Mutating a minibinder against a Ligilactobacillus agilis resolvase HTH domain-containing protein

The starting design was a helical minibinder of 69 residues: SMSEEEKREVLKEAIKGLLRVFQPEDLEKVEKSENGEIPLDEDDYDYLNFNAMTMNQLENKLQFYVDFL

Its target was a resolvase HTH domain-containing protein from Ligilactobacillus agilis, or possibly one domain of it: MDKTNILGLTRSDIIVSLRKEYGNDWVLQSSFDDKRIKMLRNFPLVEDNFNTLTPKQRHEAIVNMYNRGMTVRDIVRATKYRTNTIREVLLRYGGMEIQRPKQLIYDKIQVFNERGGLVAQGTARQVAAKLKVAMVTVYKYCKNNRKDRNGYRYVGVKVNER

Predicted starting complex, target first:
Amino acid sequence: MDKTNILGLTRSDIIVSLRKEYGNDWVLQSSFDDKRIKMLRNFPLVEDNFNTLTPKQRHEAIVNMYNRGMTVRDIVRATKYRTNTIREVLLRYGGMEIQRPKQLIYDKIQVFNERGGLVAQGTARQVAAKLKVAMVTVYKYCKNNRKDRNGYRYVGVKVNER
Amino acid sequence: SMSEEEKREVLKEAIKGLLRVFQPEDLEKVEKSENGEIPLDEDDYDYLNFNAMTMNQLENKLQFYVDFL
């Protein structure tokens, strides 16, 4: 059974619309205020029997939603409770704010062949484009200190440690 | 309308795009805090493993990262 939002759109429908306008790089090119980005962020959660839960179970579910990164607004939509009710639960039983992933912290990335020669450098996007790999792959090899399948070693450079 | 396989491909490519902005250590921390489980190996988060996910797993993975946009 396909999950849809209130407009009858699946997540895939929304993403395809974004790709038609912004291309394959829509995650980086679209505005965070784009209606379709808001639709994705607010897409209904997997159905559960939330109203059949005890008050304690509901409070735990609300705290878990918050800790997974849902905004208060997202939780209101999923639970049908008022904003102030959700805030009160989070104040009494859970954290106040979501810890978001840190921004990209490397000032540049350098890639060396097995002979120590520099084959690419720049932002993760520039390196990924030069080497025809995904940016995620670039960050993976920066973290794990392993060589890729071509024997390349990736070095993340930071101007200041954060 | 799109077939299930087309939908899966759209979701996999979207997740790959979202991961371009994450640091790998943030991925581990987020997964551990949500489930209380030992984080999966970094290769299990590699998009080469996406083909083994159910549609529900793909949609949940996507939603989790979209919430950080």
């Amino acid at each position: 059974m396909d999950k849809t939002n209130i407009l009858g759109l699946t997540r895939s429908d929304i993403i395809v619309s974004l790709r038609k306008e912004y291309g394959n790089d829509w995650v980086l090119q679209s505005s965070f205020d784009d209606k379709r980005i808001k639709m994705l962020r607010n897409f209904p959660l997997v159905e559960d029997n939330f109203n059949t839960l005890t008050p304690k179970q509901r409070h735990e579910a609300i705290v878990n939603m918050y800790n997974r990164g849902m905004t208060v607004r997202d939780i209101v939509r999923a639970t049908k409770y008022r904003t102030n009710t959700i805030r009160e639960v989070l104040l009494r039983y859970g954290g106040m704010e979501i810890q978001r992933p840190k921004q990209l912290i490397y000032d540049k990335i350098q890639v060396f062949n097995e002979r120590g020669g520099l084959v690419a450098q720049g932002t993760a996007r520039q390196v990924a484009a030069k080497l025809k790999v995904a940016m995620v792959t670039v960050y993976k090899y920066c973290k794990n200190n392993r060589k890729d399948r071509n024997g390349y070693r990736y070095v993340g450079v930071k101007v200041n440690e954060r | 309308s799109m077939s299930e396989e087309e939908k899966r491909e759209v979701l996999k490519e979207a997740i790959k795009g979202l991961l371009r902005v994450f640091q790998p250590e943030d991925l581990e921390k987020v997964e551990k805090s949500e489930n209380g489980e030992i984080p999966l190996d970094e290769d299990d988060y590699d998009y080469l493993n996406f083909n083994a996910m159910t549609m529900n797993q793909l949609e949940n993975k996507l939603q989790f990262y979209v919430d950080f946009l």

All structures and binding outcomes here were computed, not measured. Residues belong to the binder unless marked as the target's.

The binder sat mainly on helices 1 and 4. Along helix 1, V10, A14, L18 and V21 covered a hydrophobic patch of target I15, V16, W26, V27 and L28, and K7 formed a salt bridge with target D2. On helix 4, E59, L62 and Q63 gathered around target R11, while V66 rested against target L40 and R41.

The first candidate, N56T with L62E, gave a large predicted loss. It could not be placed reliably on the target. N56 had been marginal to the interface, whereas L62 had lain against target R11. Glutamate can pair with arginine, but this spot may need a nonpolar side chain, although the effects of the two mutations were not separated.

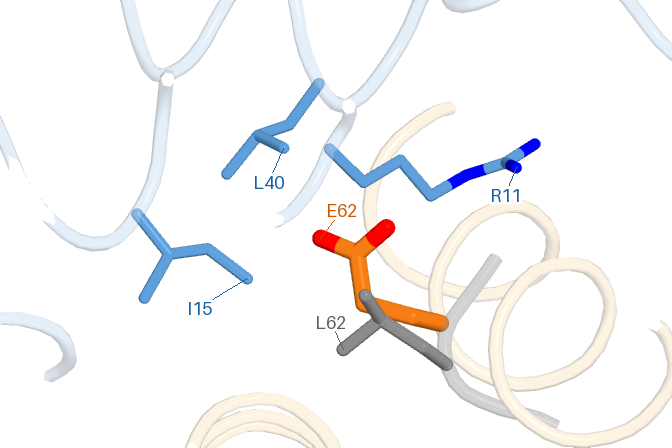
L62E overlaid on the earlier pose near target R11, I15 and L40, with the old side chain gray, the new one orange and target residues blue. Only one of the repeated predictions is pictured each time, with dashes for its possible hydrogen bonds; the text counts only contacts that most of the models share.

R20K with Q63A was predicted to impair binding. Again no dependable pose emerged. R20 had formed a salt bridge with target D25, and Q63 had hydrogen-bonded to target R11 and the backbone of target L40 and R41. Lysine keeps the charge while alanine removes the amide, making Q63A the likelier cause.

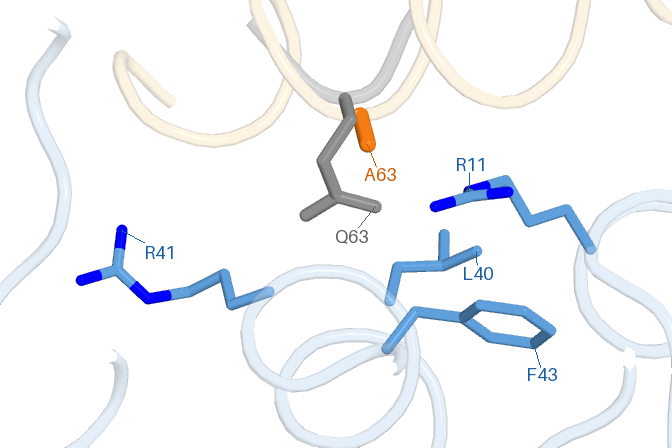
Q63A overlaid on the earlier pose, with target R11, L40, R41 and F43.

S33A produced a large predicted gain and became the best design so far. Neither side chain at this helix 2 position held a lasting contact with the target, so direct contacts did not explain it. The pose shifted, and alanine, which favors helices more than serine does, may have steadied the binder's fold.

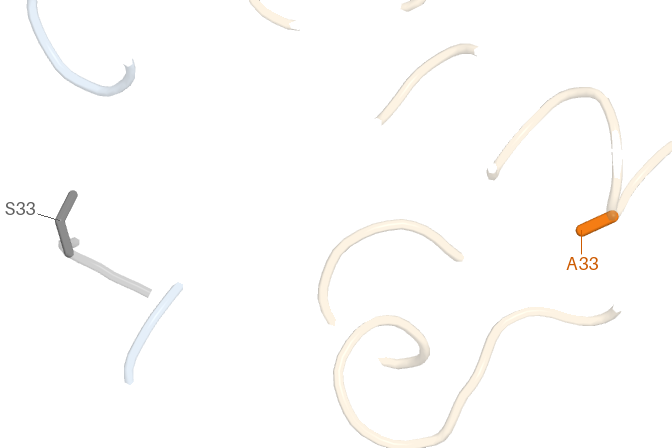
S33A, with the old binder overlaid on the new pose and no target residue close enough to draw.

Adding N35R to the S33A design left predicted binding about the same, and it was not kept. Asparagine and arginine alike stayed out of the interface on helix 2, so the new charge apparently had no partner.

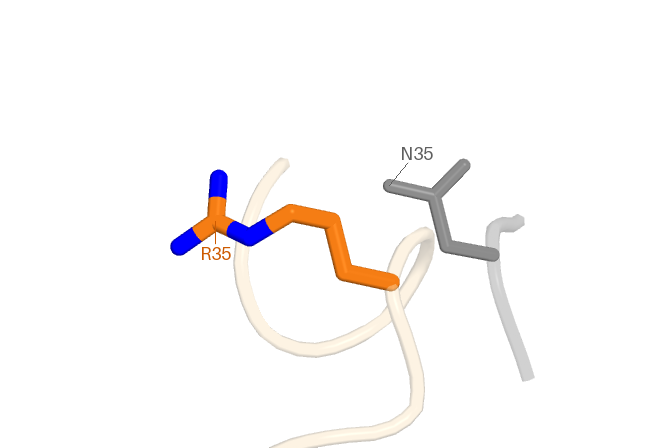
N35R, with no target residue within drawing distance.

M2Y made a poorer predicted binder. In the N-terminal loop, methionine had touched target S12, D13 and V16, but tyrosine reached only target V16, and K7 lost its backbone hydrogen bond with target S12. New helix 3 contacts with target K56 and E60 did not compensate. A flexible chain may fit this surface better than a rigid ring.

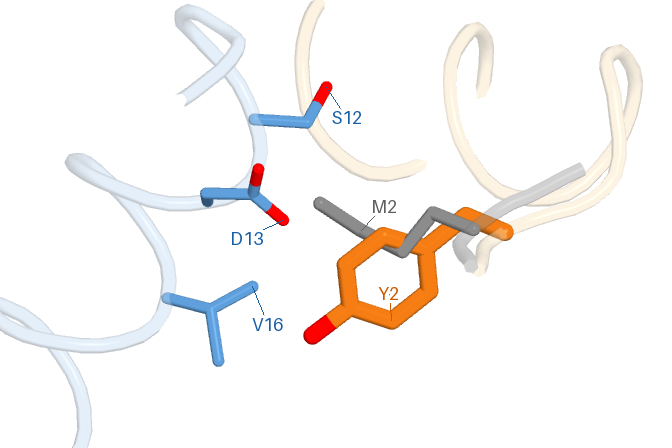
M2Y beside target S12, D13 and V16.

With L18Y and F68M, the modelled interface deteriorated. On helix 1, tyrosine kept leucine's contact with target V27 and added target W26, which A14 now also touched. Position 68 had no persistent partner before or after, but neighboring L69 left target I37. Extra bulk on helix 1 may have been accommodated at the expense of the C-terminus.

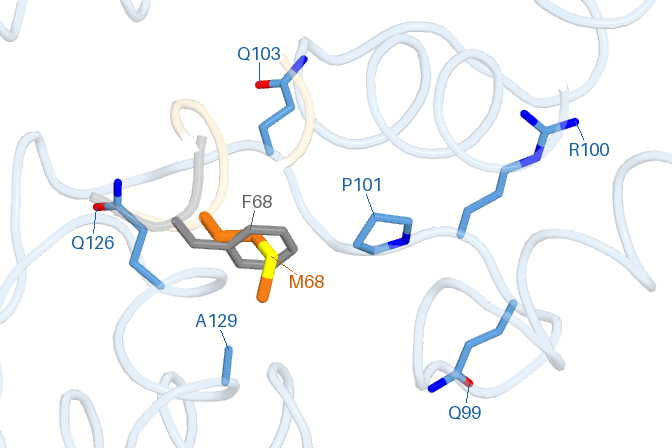
F68M with target Q99, R100, P101 and Q103 among the surrounding residues.

K7R with D67N was expected to enhance affinity, and both joined S33A in the best design so far. Arginine preserved the salt bridge to target D2 and the contacts with target S12, and also reached target T10. On helix 4, D67 had only grazed the surface, whereas asparagine hydrogen-bonded to target N64 and leaned on target N67. Binder Q57 also gained a hydrogen bond to target Q57, and Q63 met target L45. An amide can donate hydrogen bonds that a carboxylate cannot, which may have helped, but neither mutation was tested alone.

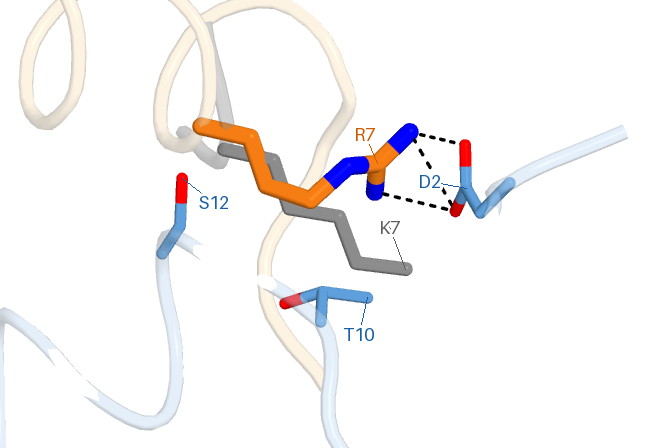
K7R beside target D2, T10 and S12.

F22L with K61R was predicted to impair binding severely. Position 22 on helix 1 was peripheral with either side chain. On helix 4, K61 had formed a salt bridge with target E60, which arginine did not reproduce despite its like charge. The binder moved, picking up target M135, V136 and Y139 while losing contacts with target K56 and Q57.

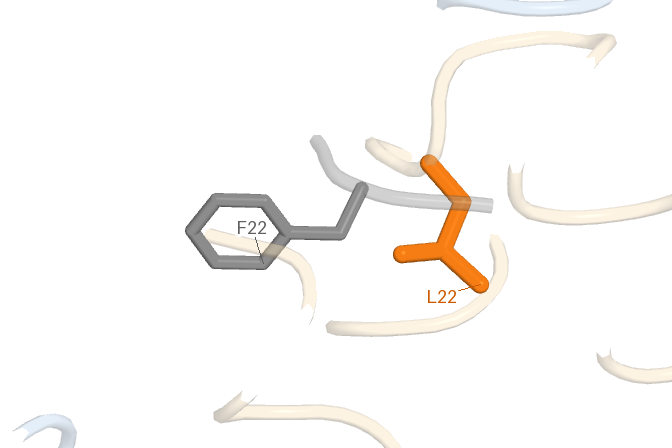
F22L, with the old binder overlaid on the new pose and no target residue near enough to show.

R7H with F22D gave a much poorer predicted binder. Histidine still engaged target S12 but lost target T10 and the salt bridge to target D2, and in the shifted pose M2 left target D13 and V16. D22 found no partner. Since both lysine and arginine had bridged to target D2, position 7 probably needs length and positive charge.

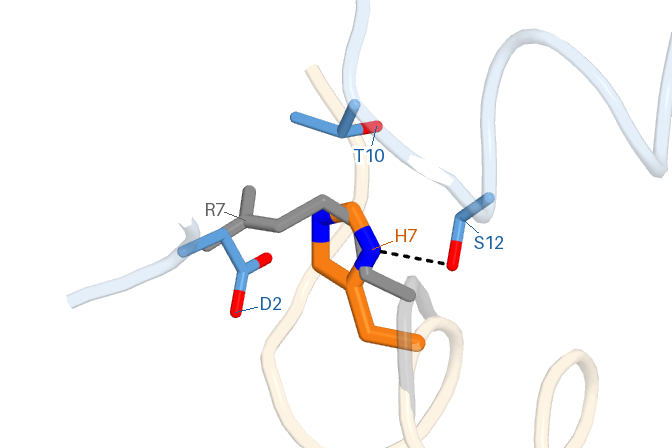
R7H with target D2, T10 and S12.

When N60Y and Q63H were made together on helix 4, the modelled interface deteriorated sharply. N60 had hydrogen-bonded to target N64 and the backbone of target Q57. Tyrosine instead spread over target L53, Q57, E60 and A61, bonding to the backbone of the latter two, as the pose changed. Histidine retained target L45 but lost glutamine's hydrogen bonds to target R11, L40 and R41. The rings' contacts apparently could not replace those of the amides.

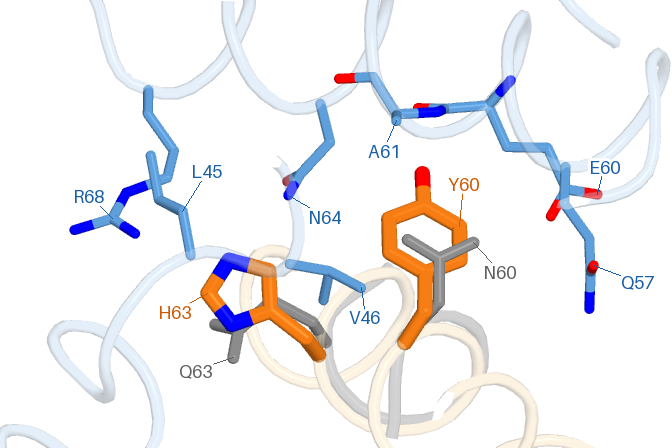
N60Y and Q63H among target L45, Q57, E60, A61 and N64.

N60T with K61E was expected to reduce affinity greatly. Threonine lost asparagine's hydrogen bonds and merely brushed target V46. Glutamate removed the salt bridge to target E60 and plausibly repelled it. The binder settled differently, touching target T83, N84 and V136.

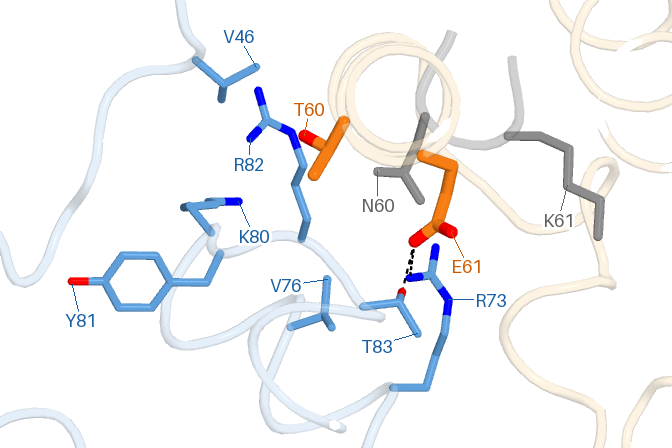
N60T and K61E with target V46, R73, K80, R82 and T83.

M2D with N67L brought a large predicted loss. The pose was too uncertain to assign contacts. Aspartate put a charge where methionine had lain against target V16 and the acidic target D13, while leucine's side chain could not hydrogen-bond to target N64. Either could have been responsible.

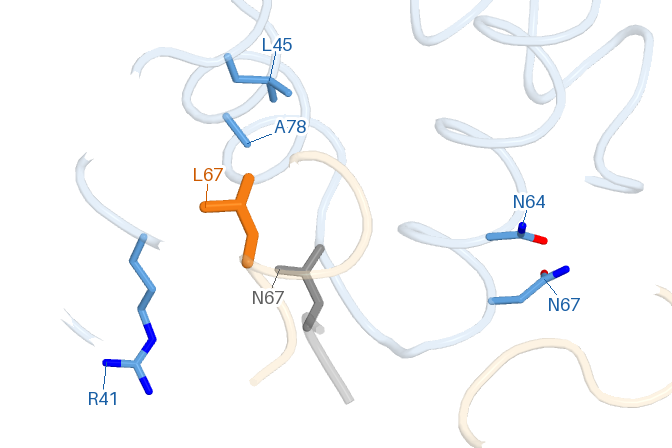
N67L near target R41, L45, N64 and N67.

The candidate carrying A14V and D46N was a far poorer predicted binder. Valine added target W26 to alanine's contact with target I15, and position 46 on helix 3 stayed against target T54. Although Y47 and N56 gained hydrogen bonds, M2 and V10 both came off target S12. The branched side chain may have wedged the start of helix 1 away, though the lost charge at position 46 could also have mattered.

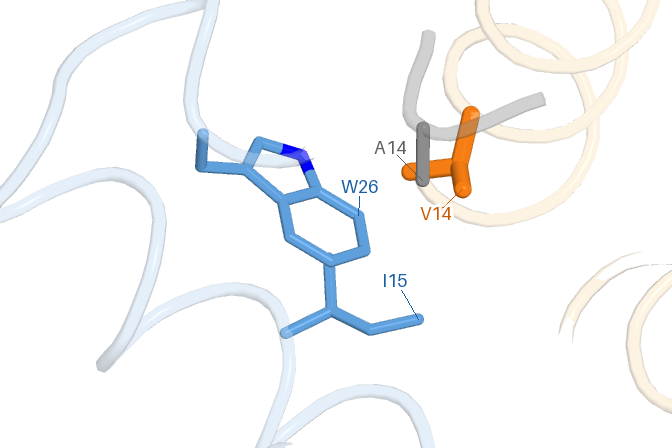
A14V beside target I15 and W26.

L11E with N67V was predicted to impair binding heavily. No reliable placement was found. L11 on helix 1 had sat at the edge of target R11, S12 and I15, where a charge may be hard to accommodate. Valine at position 67, like leucine before it, lacked the amide that bonded to target N64.

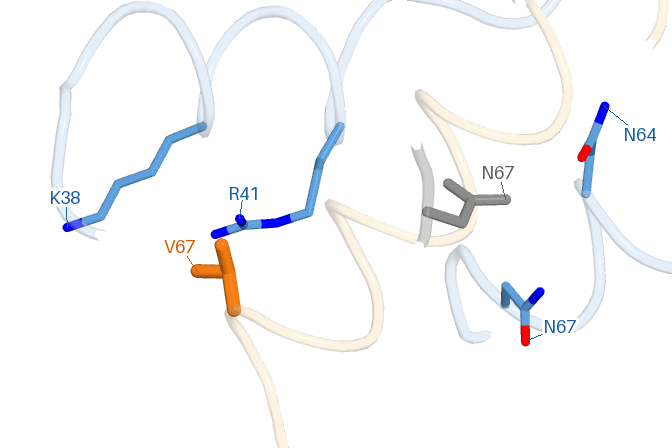
N67V overlaid on the earlier pose, with target K38, R41, N64 and N67.

P39E left expected affinity essentially unchanged and was not carried forward. This loop position had no regular target contact with either residue. D43 gained a backbone hydrogen bond with target K56, without evident benefit.

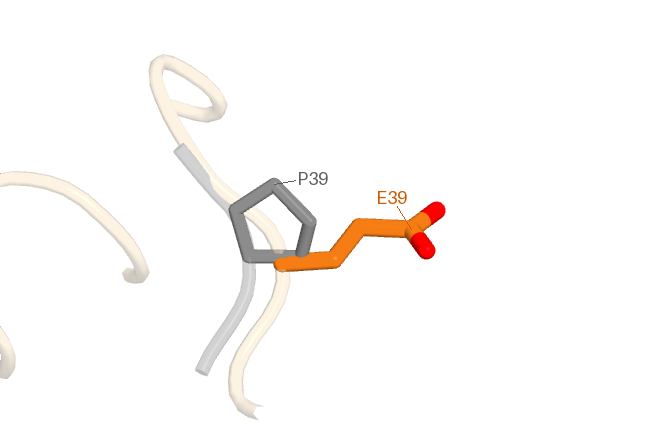
P39E, with no target residue close enough to appear.

A large predicted loss followed M53Q with N60S. Loop residue 53 only skimmed target Q57 in either form. Serine lost asparagine's hydrogen bonds, the pose shifted, and binder Q57 and F64 lost theirs too. Together with the tyrosine and threonine candidates, this suggested that position 60 needs asparagine's particular reach and amide, although each carried a second mutation.

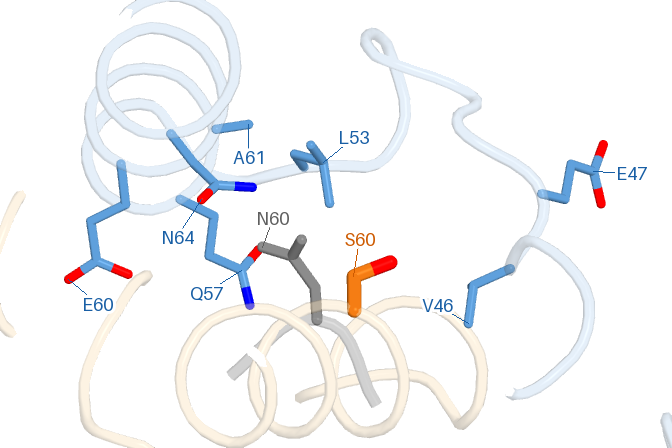
N60S among target V46, L53, Q57, A61 and N64.

With Q57H and F64V, both on helix 4, the modelled interface deteriorated greatly. Binder Q57 had hydrogen-bonded to target Q57, and the F64 ring had lain against target E60, V63 and Y93. Neither replacement held a contact, and N60 lost interactions as the binder moved. Valine was probably too small to span the surface that the ring had covered.

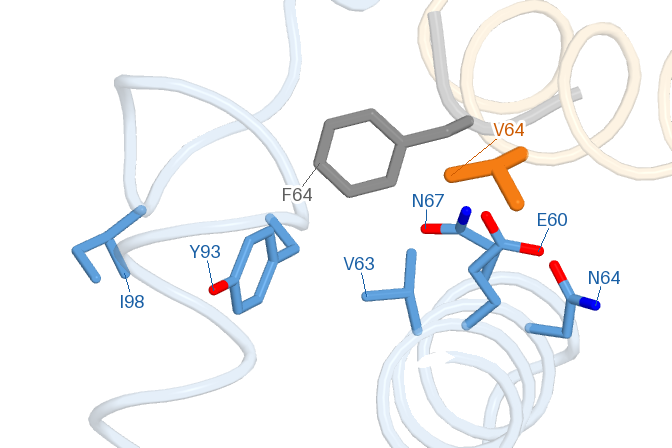
F64V with target E60, V63, N64 and Y93.

D43W on helix 3 was expected to reduce affinity sharply. Aspartate had scarcely reached target K56, whereas tryptophan pressed against target P55 and K56. The pose changed, however, and binder Q57 and N60 lost their hydrogen bonds to target Q57. Bulk at the rim seemed to have pulled helix 4 out of register.

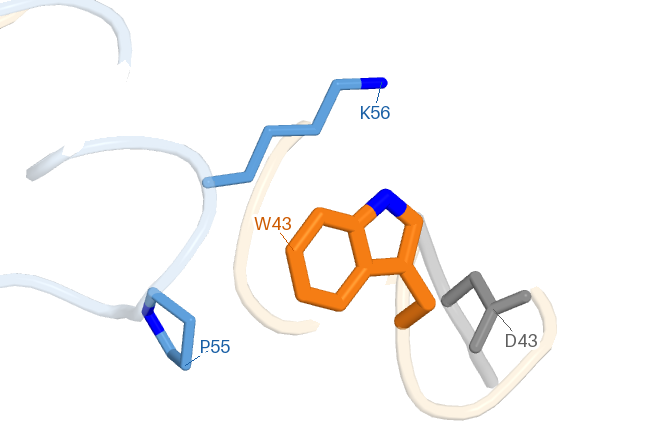
D43W beside target P55 and K56, with the old binder overlaid on the new pose.

The best design overall carried K7R, S33A and D67N, had a confidently modelled interface, and was a far better predicted binder than the start: SMSEEERREVLKEAIKGLLRVFQPEDLEKVEKAENGEIPLDEDDYDYLNFNAMTMNQLENKLQFYVNFL

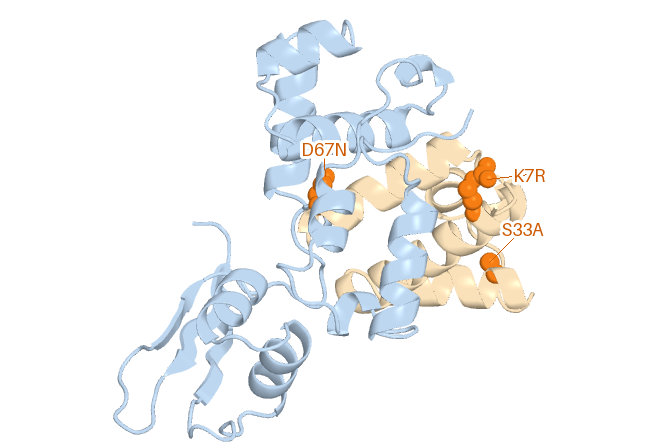
The final complex, with the target pale blue, the binder pale orange and side chains that differ from the start as orange spheres.

Against this target, the predictions favor a helix 4 rich in precisely placed amides: Q57 facing target Q57, N60 and N67 bonding to target N64, and Q63 reaching target R11 and the backbone of target L40 and R41. Around these they favor E59 and K61 paired with target R11 and E60, respectively, an aromatic ring at position 64 against target V63 and Y93, and nonpolar residues at 62 and 66. At the other end of the chain they favor a flexible methionine at 2, a long cation at 7 for target D2, and modestly sized hydrophobic residues at 10, 14, 18 and 21. Away from the interface, they favor alanine at 33.

The predictions disfavor replacing the helix 4 amides, introducing acids at 2, 11, 61 or 62, and adding bulk at 2, 14, 18 or 43, though most of these lessons rest on paired mutations. Larger side chains often made new contacts while established ones were lost, and the predictions favor preserving the existing fit.